# Shaping a nanobody against a PqqD family protein

Let's begin with a threonine. It sits on a loop of our target, a PqqD family protein from Bacteroidota, where two nanobody loops, CDR2 and CDR3, converge on it. Every structure and binding effect we discuss is computed, and none is measured.

Here is the target: MADLKSVPLQSPSVVTRKTGNEYILVPVTDNIADMNSVYTLNETGAFLWELIDGENNIEDMIEALIREYDIDEANATTDVFEFISEMHKYLIINE

Here is the starting nanobody: QVQLQESGGGLVMTGGSLRLSCAVSGRTISDLVMAWFRQAPGKEREFVSGMLANVGITYSADSVKDRFTISRDKTKNTVYLQMNSLKPEDTAVYYCAAVRSMVQRISTDENDYDYWGQGTQVTVSS

The predicted pose of the binder on its target:
């Protein structure tokens, strides 16, 4: 669904905290944190989150995942699209 | 391939306590969103308590939050449900559930969980 040339952006409406290799993400709506919508990321999710810097497009993220984890392109594509889809669904990233 | 095995159910008097265990194999619980659901006779399955096991964040249904505590032991790859001050209304089959996700949140919707244990019966007698 996501365009390979799309460049995702971290939403300014999400408060993040990184402790070691663990992320906790909390969406804020109208300056109110929704504590029933607290998210964390597994290792792969954390790696992809770090790539969302406003410059990497979806294809760049797929290539980075292949290189980091030495997995095939089909699996990497599926993982990135799934990740982006979930992040959009939860309003953690912008288009 | 994730497999879940509940244990610890049984018969207990009102006001008593039980601890349920959910042993997980096939994947570390740190990659999973873990939850307990229960189904009383003639009722739909309902959310009890859940956990983001990698960071230890928990959430419990209002009906049980003062009495039930979800916890985990990463070295045993096991999740627990400590049930205190049990009431006859807590009588149900208790299920351990899990889903693997890169983006993890605790869901109260049973349809968001892919892996299920066989269930363990908890009966609270008057």
């Amino acid at each position: 669904m996501a365009d390979l040339k799309s460049v995702p952006l971290q939403s300014p409406s999400v408060v993040t905290r990184k402790t070691g290799n663990e992320y906790i993400l909390v969406p804020v709506t109208d300056n109110i944190a929704d504590m029933n919508s607290v998210y964390t990321l597994n290792e792969t999710g954390a790696f992809l989150w770090e790539l969302i810097d406003g410059e990497n497009n979806i294809e760049d993220m797929i290539e980075a995942l292949i290189r980091e984890y030495d997995i095939d392109e089909a699996n990497a594509t599926t993982d990135v699209f799934e990740f982006i889809s979930e992040m959009h669904k939860y309003l953690i990233i912008n288009e | 391939q994730v497999q879940l095995q509940e244990s610890g159910g049984g018969l207990v008097m009102t006001g008593g306590s039980l601890r349920l265990s959910c042993a997980v194999s096939g994947r570390t619980i740190s990659d999973l969103v873990m939850a307990w659901f229960r189904q009383a006779p003639g009722k739909e399955r309902e959310f009890v308590s859940g956990m983001l096991a990698n960071v230890g964040i928990t959430y419990s249904a209002d009906s049980v939050k003062d009495r039930f505590t979800i916890s985990r032991d990463k070295t045993k790859n096991t999740v627990y449900l400590q049930m205190n001050s049990l009431k006859p209304e807590d009588t149900a089959v208790y299920y351990c559930a899990a889903v693997r996700s890169m983006v993890q949140r605790i869901s109260t919707d049973e349809n968001d969980y892919d892996y299920w244990g066989q269930g363990t019966q908890v009966t609270v007698s008057s």

Numbering runs sequentially along each chain, with no antibody scheme. Our threonine is target T40. The binder's CDR2 rests against it and the strand residues E22 and I24. CDR3 makes backbone hydrogen bonds with target T40 and N42 and lays side chains against the neighboring helices.

Every substitution is in the binder, and each design is built on and compared with the baseline, our best design so far.

## CDR3 at the helices, CDR2 at the strand

We start with M102A+V103I, whose predicted affinity seems far lower than the baseline's. In CDR3, M102 nestles against target N42, T44, D79, E82 and F83, while V103 meets Y39, L41, F83, E86, M87 and Y90. The variant has no reliable pose. Alanine plausibly leaves a gap, but we cannot separate the two substitutions.

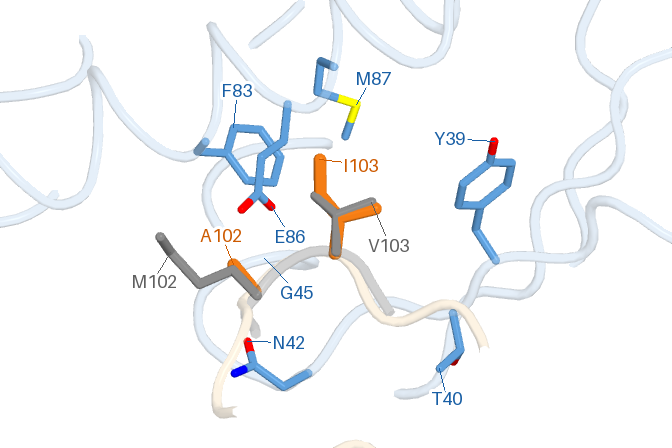
M102A+V103I, with old side chains gray, new ones orange, and target residues, including N42, F83 and M87, blue. Here and below, any dashes link polar atoms that lie close in one sampled model; the discussion ignores those that don't recur across predictions.

V55N+R100H appears to impair predicted binding severely. V55 in CDR2 leans on target E22 and T40, while R100 in CDR3 only grazes N42. The variant cannot be placed with confidence. Polar asparagine may be a poor stand-in for valine, though the histidine could also contribute.

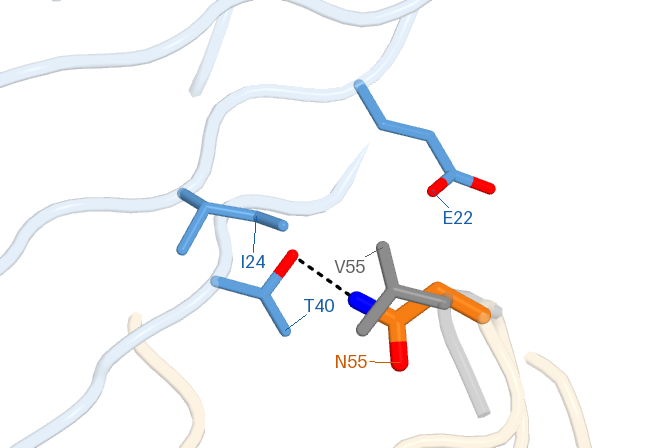
V55N beside target E22, I24 and T40.

With V103I+R105N, the nanobody is predicted to associate much less readily than the baseline. Both original CDR3 residues lie against target Y39 and Y90, and no dependable arrangement emerges without them. Asparagine may be too short to lie along those rings as arginine does, but isoleucine's share is unknown.

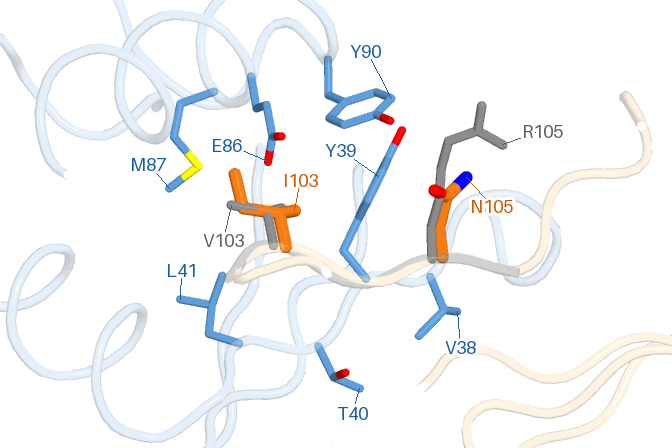
V103I+R105N near target Y39, E86, M87 and Y90.

So, I57T+R105D versus the baseline: the variant is computed to bind far more weakly. I57 in CDR2 normally makes a hydrophobic contact with target I24, and R105 covers the tyrosines. Both replacements are shorter, and aspartate reverses a charge. Either might cost packing, though the pose is too uncertain to tell.

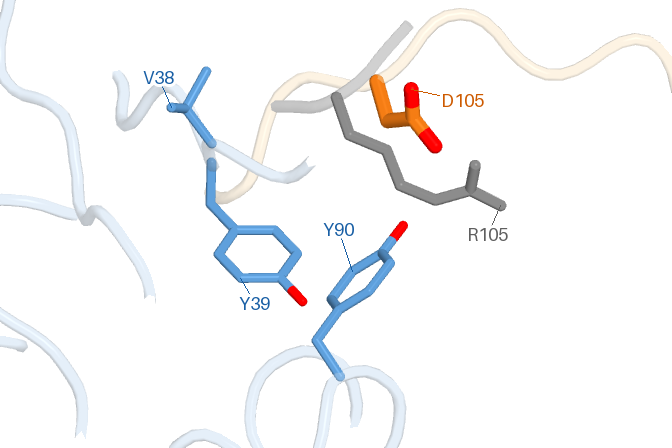
R105D with target V38, Y39 and Y90.

D31M+I57T is strongly unfavorable for predicted binding. D31 in CDR1 just brushes target N42, and the hydrophobic partner of target I24 again turns polar. No clear pose results. I57T is a recurring suspect, but we have not seen it alone.

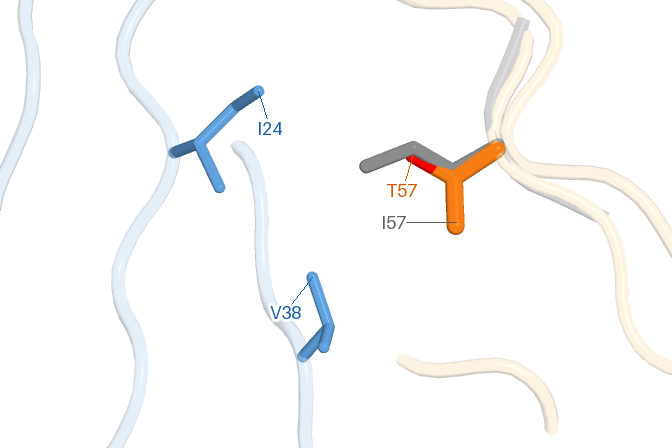
I57T, laid onto the earlier design's pose, beside target I24 and V38.

V55I is likely about neutral for modelled binding, relative to the baseline. Isoleucine keeps valine's contacts with target E22 and T40 and also reaches I24. Meanwhile, binder I57 leaves that same I24, and binder N54 loses its hydrogen bond to target T40. Gain and losses may cancel, and we keep valine.

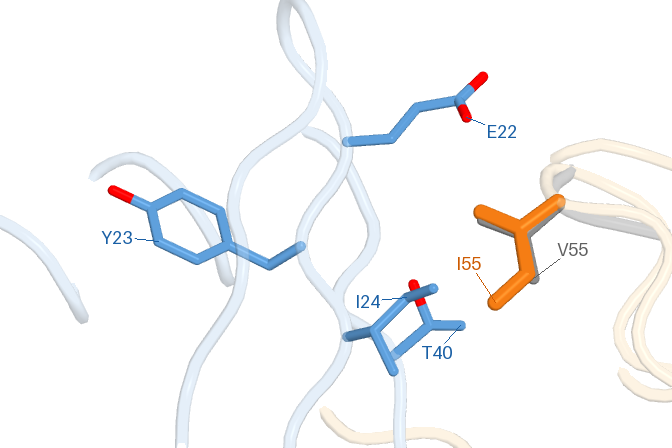
V55I among target E22, Y23, I24 and T40.

## Around the target's central loop

For Y59D+S101Y, computed affinity is seemingly far below the baseline's. Y59 in CDR2 skims target N36, and S101 in CDR3 skims N42. The variant finds no convincing placement. A bulky ring might crowd the backbone pairing next door, but such light contacts do not settle the cause.

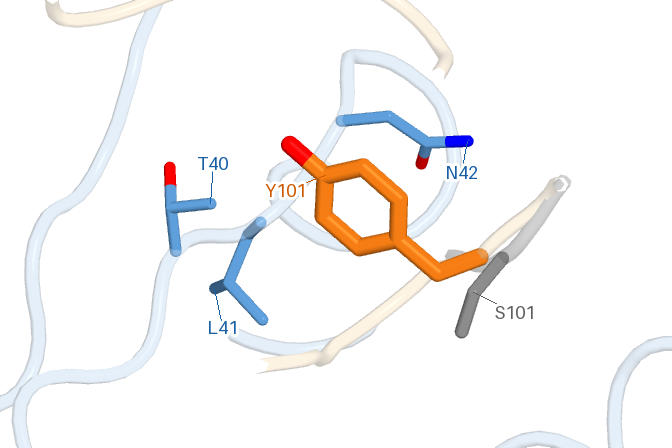
S101Y alongside target T40, L41 and N42.

V55Y appears to weaken modelled binding drastically. Valine's fit against target E22 and T40 gives way to an uncertain pose. Since isoleucine is tolerated here, we can infer room for a slightly larger aliphatic group, but probably not for tyrosine's ring.

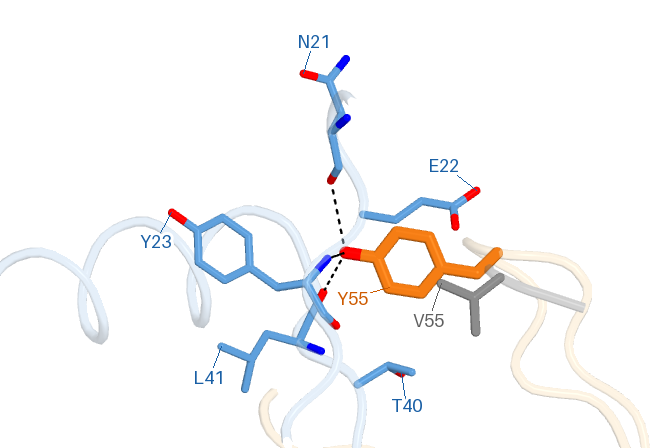
V55Y near target N21, E22, Y23, T40 and L41.

The R100E variant is expected to associate more readily than the baseline. Arginine has only a glancing contact with target N42, and glutamate has no persistent contact at all. The contacts do not explain this, and attraction is no obvious answer at a site already rich in acidic residues. R100E joins the baseline.

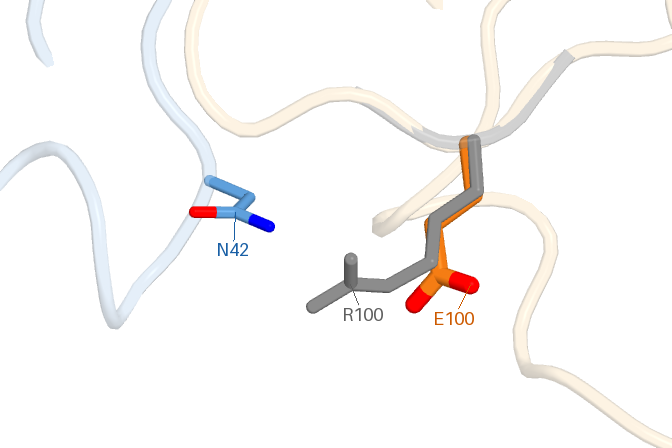
R100E shown with target N42.

L52R versus this new baseline, then: the variant is predicted to bind much more weakly. Leucine in CDR2 rests on target T40, whereas arginine yields no trustworthy pose. A long, charged side chain is probably hard to accommodate in this spot.

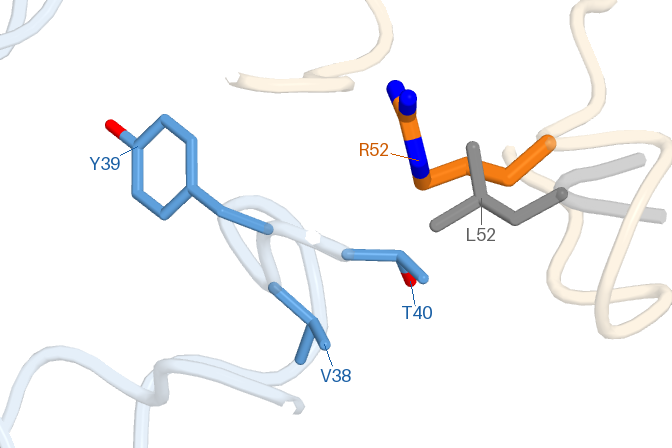
L52R beside target V38, Y39 and T40.

Q104S is unfavorable for computed binding. This CDR3 position keeps its backbone hydrogen bond to target T40, but serine loses glutamine's packing there. Binder N54 gains packing on that threonine and V103 on target Y39, while binder V55 leaves the threonine and R105 loses a hydrogen bond to target Y90. The side chain apparently matters even where the backbone makes the bond.

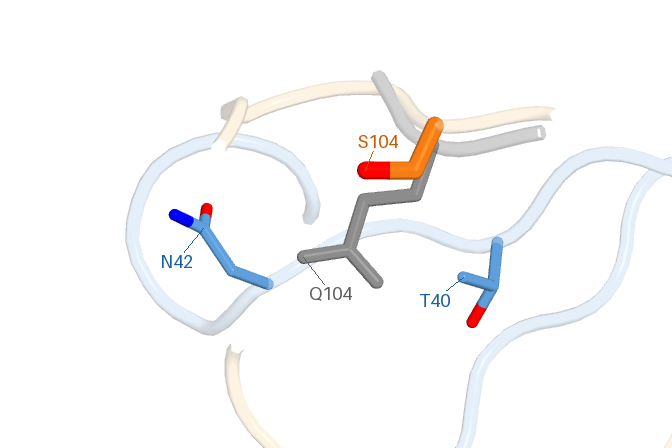
Q104S with target T40 and N42.

## The helical face and its tyrosines

L32F+M102A is likely very detrimental to predicted binding, relative to the baseline. L32 in CDR1 has no lasting target contact, whereas M102 reaches from target N42, T44 and G45 across to D79, E82 and F83. The variant's placement is unresolved. Losing methionine's long, flexible side chain is the natural explanation, although L32F could disturb its own loop.

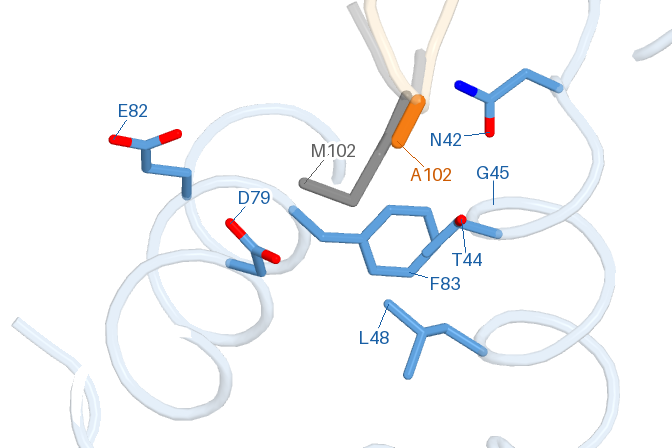
M102A amid target N42, T44, G45, L48, D79, E82 and F83.

Seemingly, M102A+V103Y has far lower modelled affinity than the baseline. Both original side chains press against the helix carrying target F83, and the variant has no credible pose. We may be opening a hole at one position while overfilling the next.

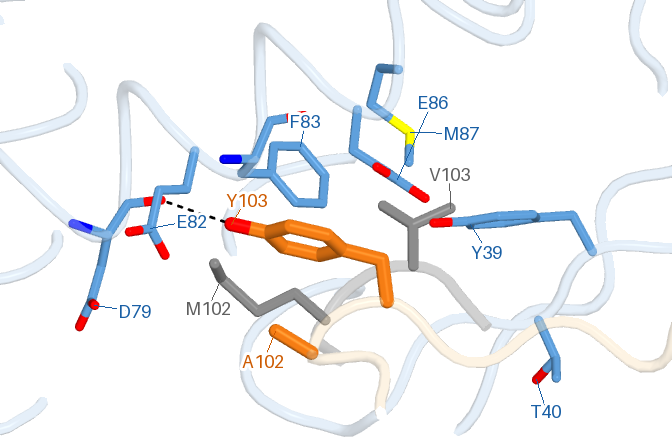
M102A+V103Y near target Y39, D79, F83, E86 and M87.

R105I appears to impair computed binding greatly. Isoleucine still lies against target Y39 and Y90, but the baseline arginine's hydrogen bond to Y90 is gone. This suggests that covering the rings is not enough, and that arginine's polar, charged tip matters too.

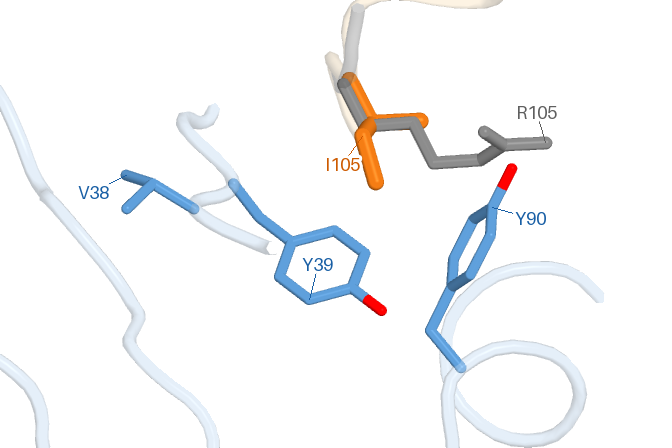
R105I beside target V38, Y39 and Y90.

With L52F+V103L, we have a variant predicted to associate more readily than the baseline. Phenylalanine extends leucine's contact with target T40 to V38 and Y39. Binder L103 keeps target L41, E86 and M87, trading F83 and Y90 for Y39 and I92, while binder V55 slips off target T40. Larger hydrophobic groups may fill this surface better, though neither earns the credit alone. We carry both forward.

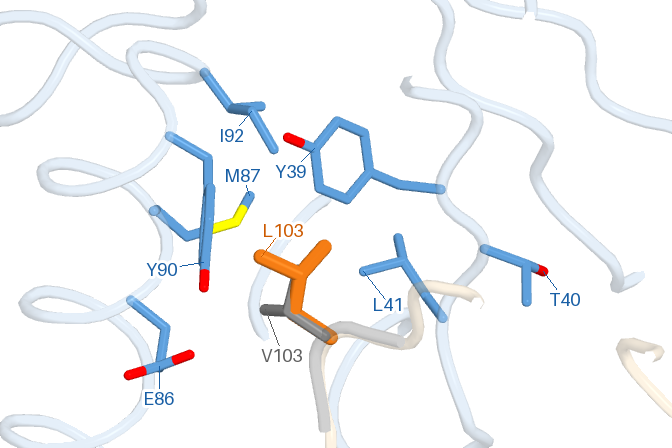
V103L among target Y39, L41, E86, M87, Y90 and I92.

## The polar edges of the site

So, N54M versus the baseline: the variant is expected to bind far more weakly. In this baseline, N54 of CDR2 makes only light contact with target E22, T40 and L41, yet methionine leaves the pose in doubt. Those contacts hardly explain so large a drop, though a small polar residue may suit the loop here.

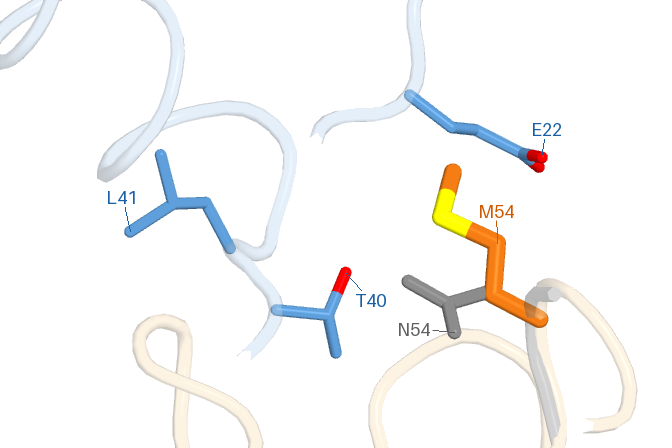
N54M, laid onto the earlier design's pose, near target E22, T40 and L41.

N54K is unfavorable for modelled binding. In place of asparagine's light contacts, lysine settles against target E22, but without forming a salt bridge. An opposite charge nearby apparently does not make up for losing the compact amide.

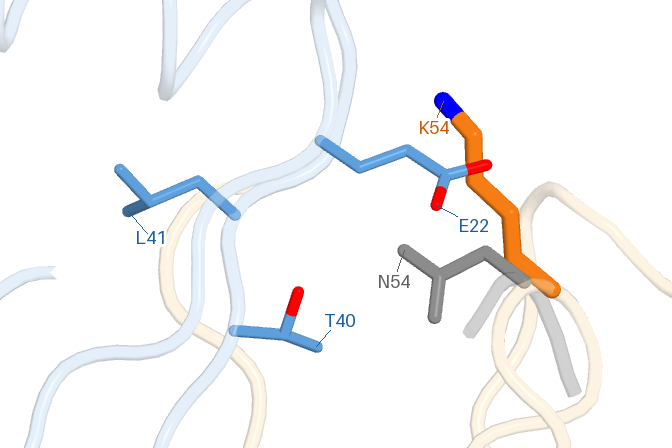
N54K with target E22, T40 and L41.

V99I+I106K is likely beneficial for predicted binding, relative to the baseline. Neither CDR3 position holds a steady target contact beforehand. I99 still has none, and K106 only skirts target M35, N36 and V38. Elsewhere, binder D31 now rests on target N42, and binder N54 regains hydrogen bonds to target T40 and the L41 backbone. The benefit may be indirect, and we keep the pair without knowing which is responsible.

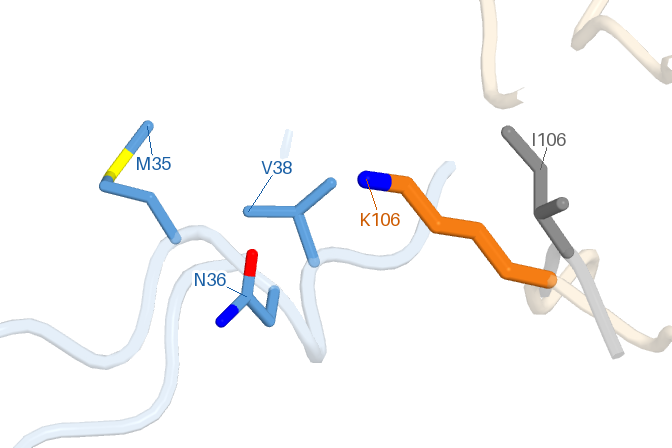
I106K beside target M35, N36 and V38.

N54E+Q104R seems to have lower computed affinity than the baseline. R104 retains glutamine's contacts and adds a salt bridge to target E22, a hydrogen bond to T40 and packing on N42. Binder S101 also gains a hydrogen bond to target E86. But E54 gives up asparagine's hydrogen bonds and presses its negative charge against target E22, while binder D31, V55 and I57 lose packing. Repulsion and lost contacts plausibly outweigh the additions.

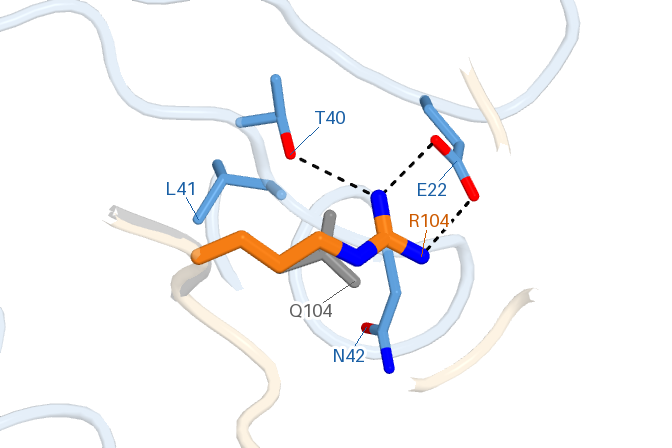
Q104R among target E22, T40, L41 and N42.

## The interface as a whole

Our best design is L52F+V99I+R100E+V103L+I106K. It is predicted to bind far better than the starting nanobody, and its interface is modelled with confidence.

Here is its sequence: QVQLQESGGGLVMTGGSLRLSCAVSGRTISDLVMAWFRQAPGKEREFVSGMFANVGITYSADSVKDRFTISRDKTKNTVYLQMNSLKPEDTAVYYCAAIESMLQRKSTDENDYDYWGQGTQVTVSS

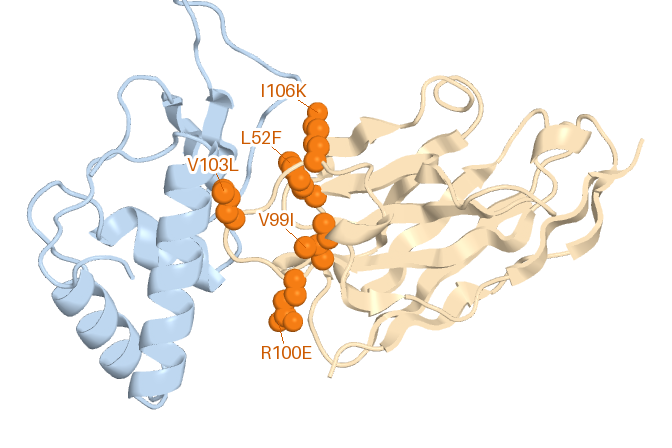
The whole final complex, with the target pale blue, the binder pale orange and side chains that differ from the start as orange spheres.

What does this target want? The predictions favor a CDR3 whose backbone pairs with target N42 and T40 through binder M102 and Q104, with glutamine preferred to serine. They favor hydrophobic side chains against the helices: M102 near target T44, D79 and F83, and L103 near target Y39, M87 and I92, although both positions change only in paired substitutions. At binder position 105 they favor arginine, which both covers the tyrosines and hydrogen-bonds to target Y90.

In CDR2, the favored design has phenylalanine at 52 across target V38 to T40, a compact, hydrogen-bonding asparagine at 54, and modest aliphatic groups at 55 and 57 against target E22 and I24. The binder's framework adds a salt bridge from K74 to target E22. Glutamate at binder position 100 is favored despite lacking a steady contact, so peripheral positions deserve attention.

The predictions argue against arginine at binder position 52, longer side chains at 54, tyrosine at 55, isoleucine at 105 and, less certainly, alanine at 102. Overall, they favor extending hydrophobic contact while preserving the hydrogen bonds around the threonine where we began.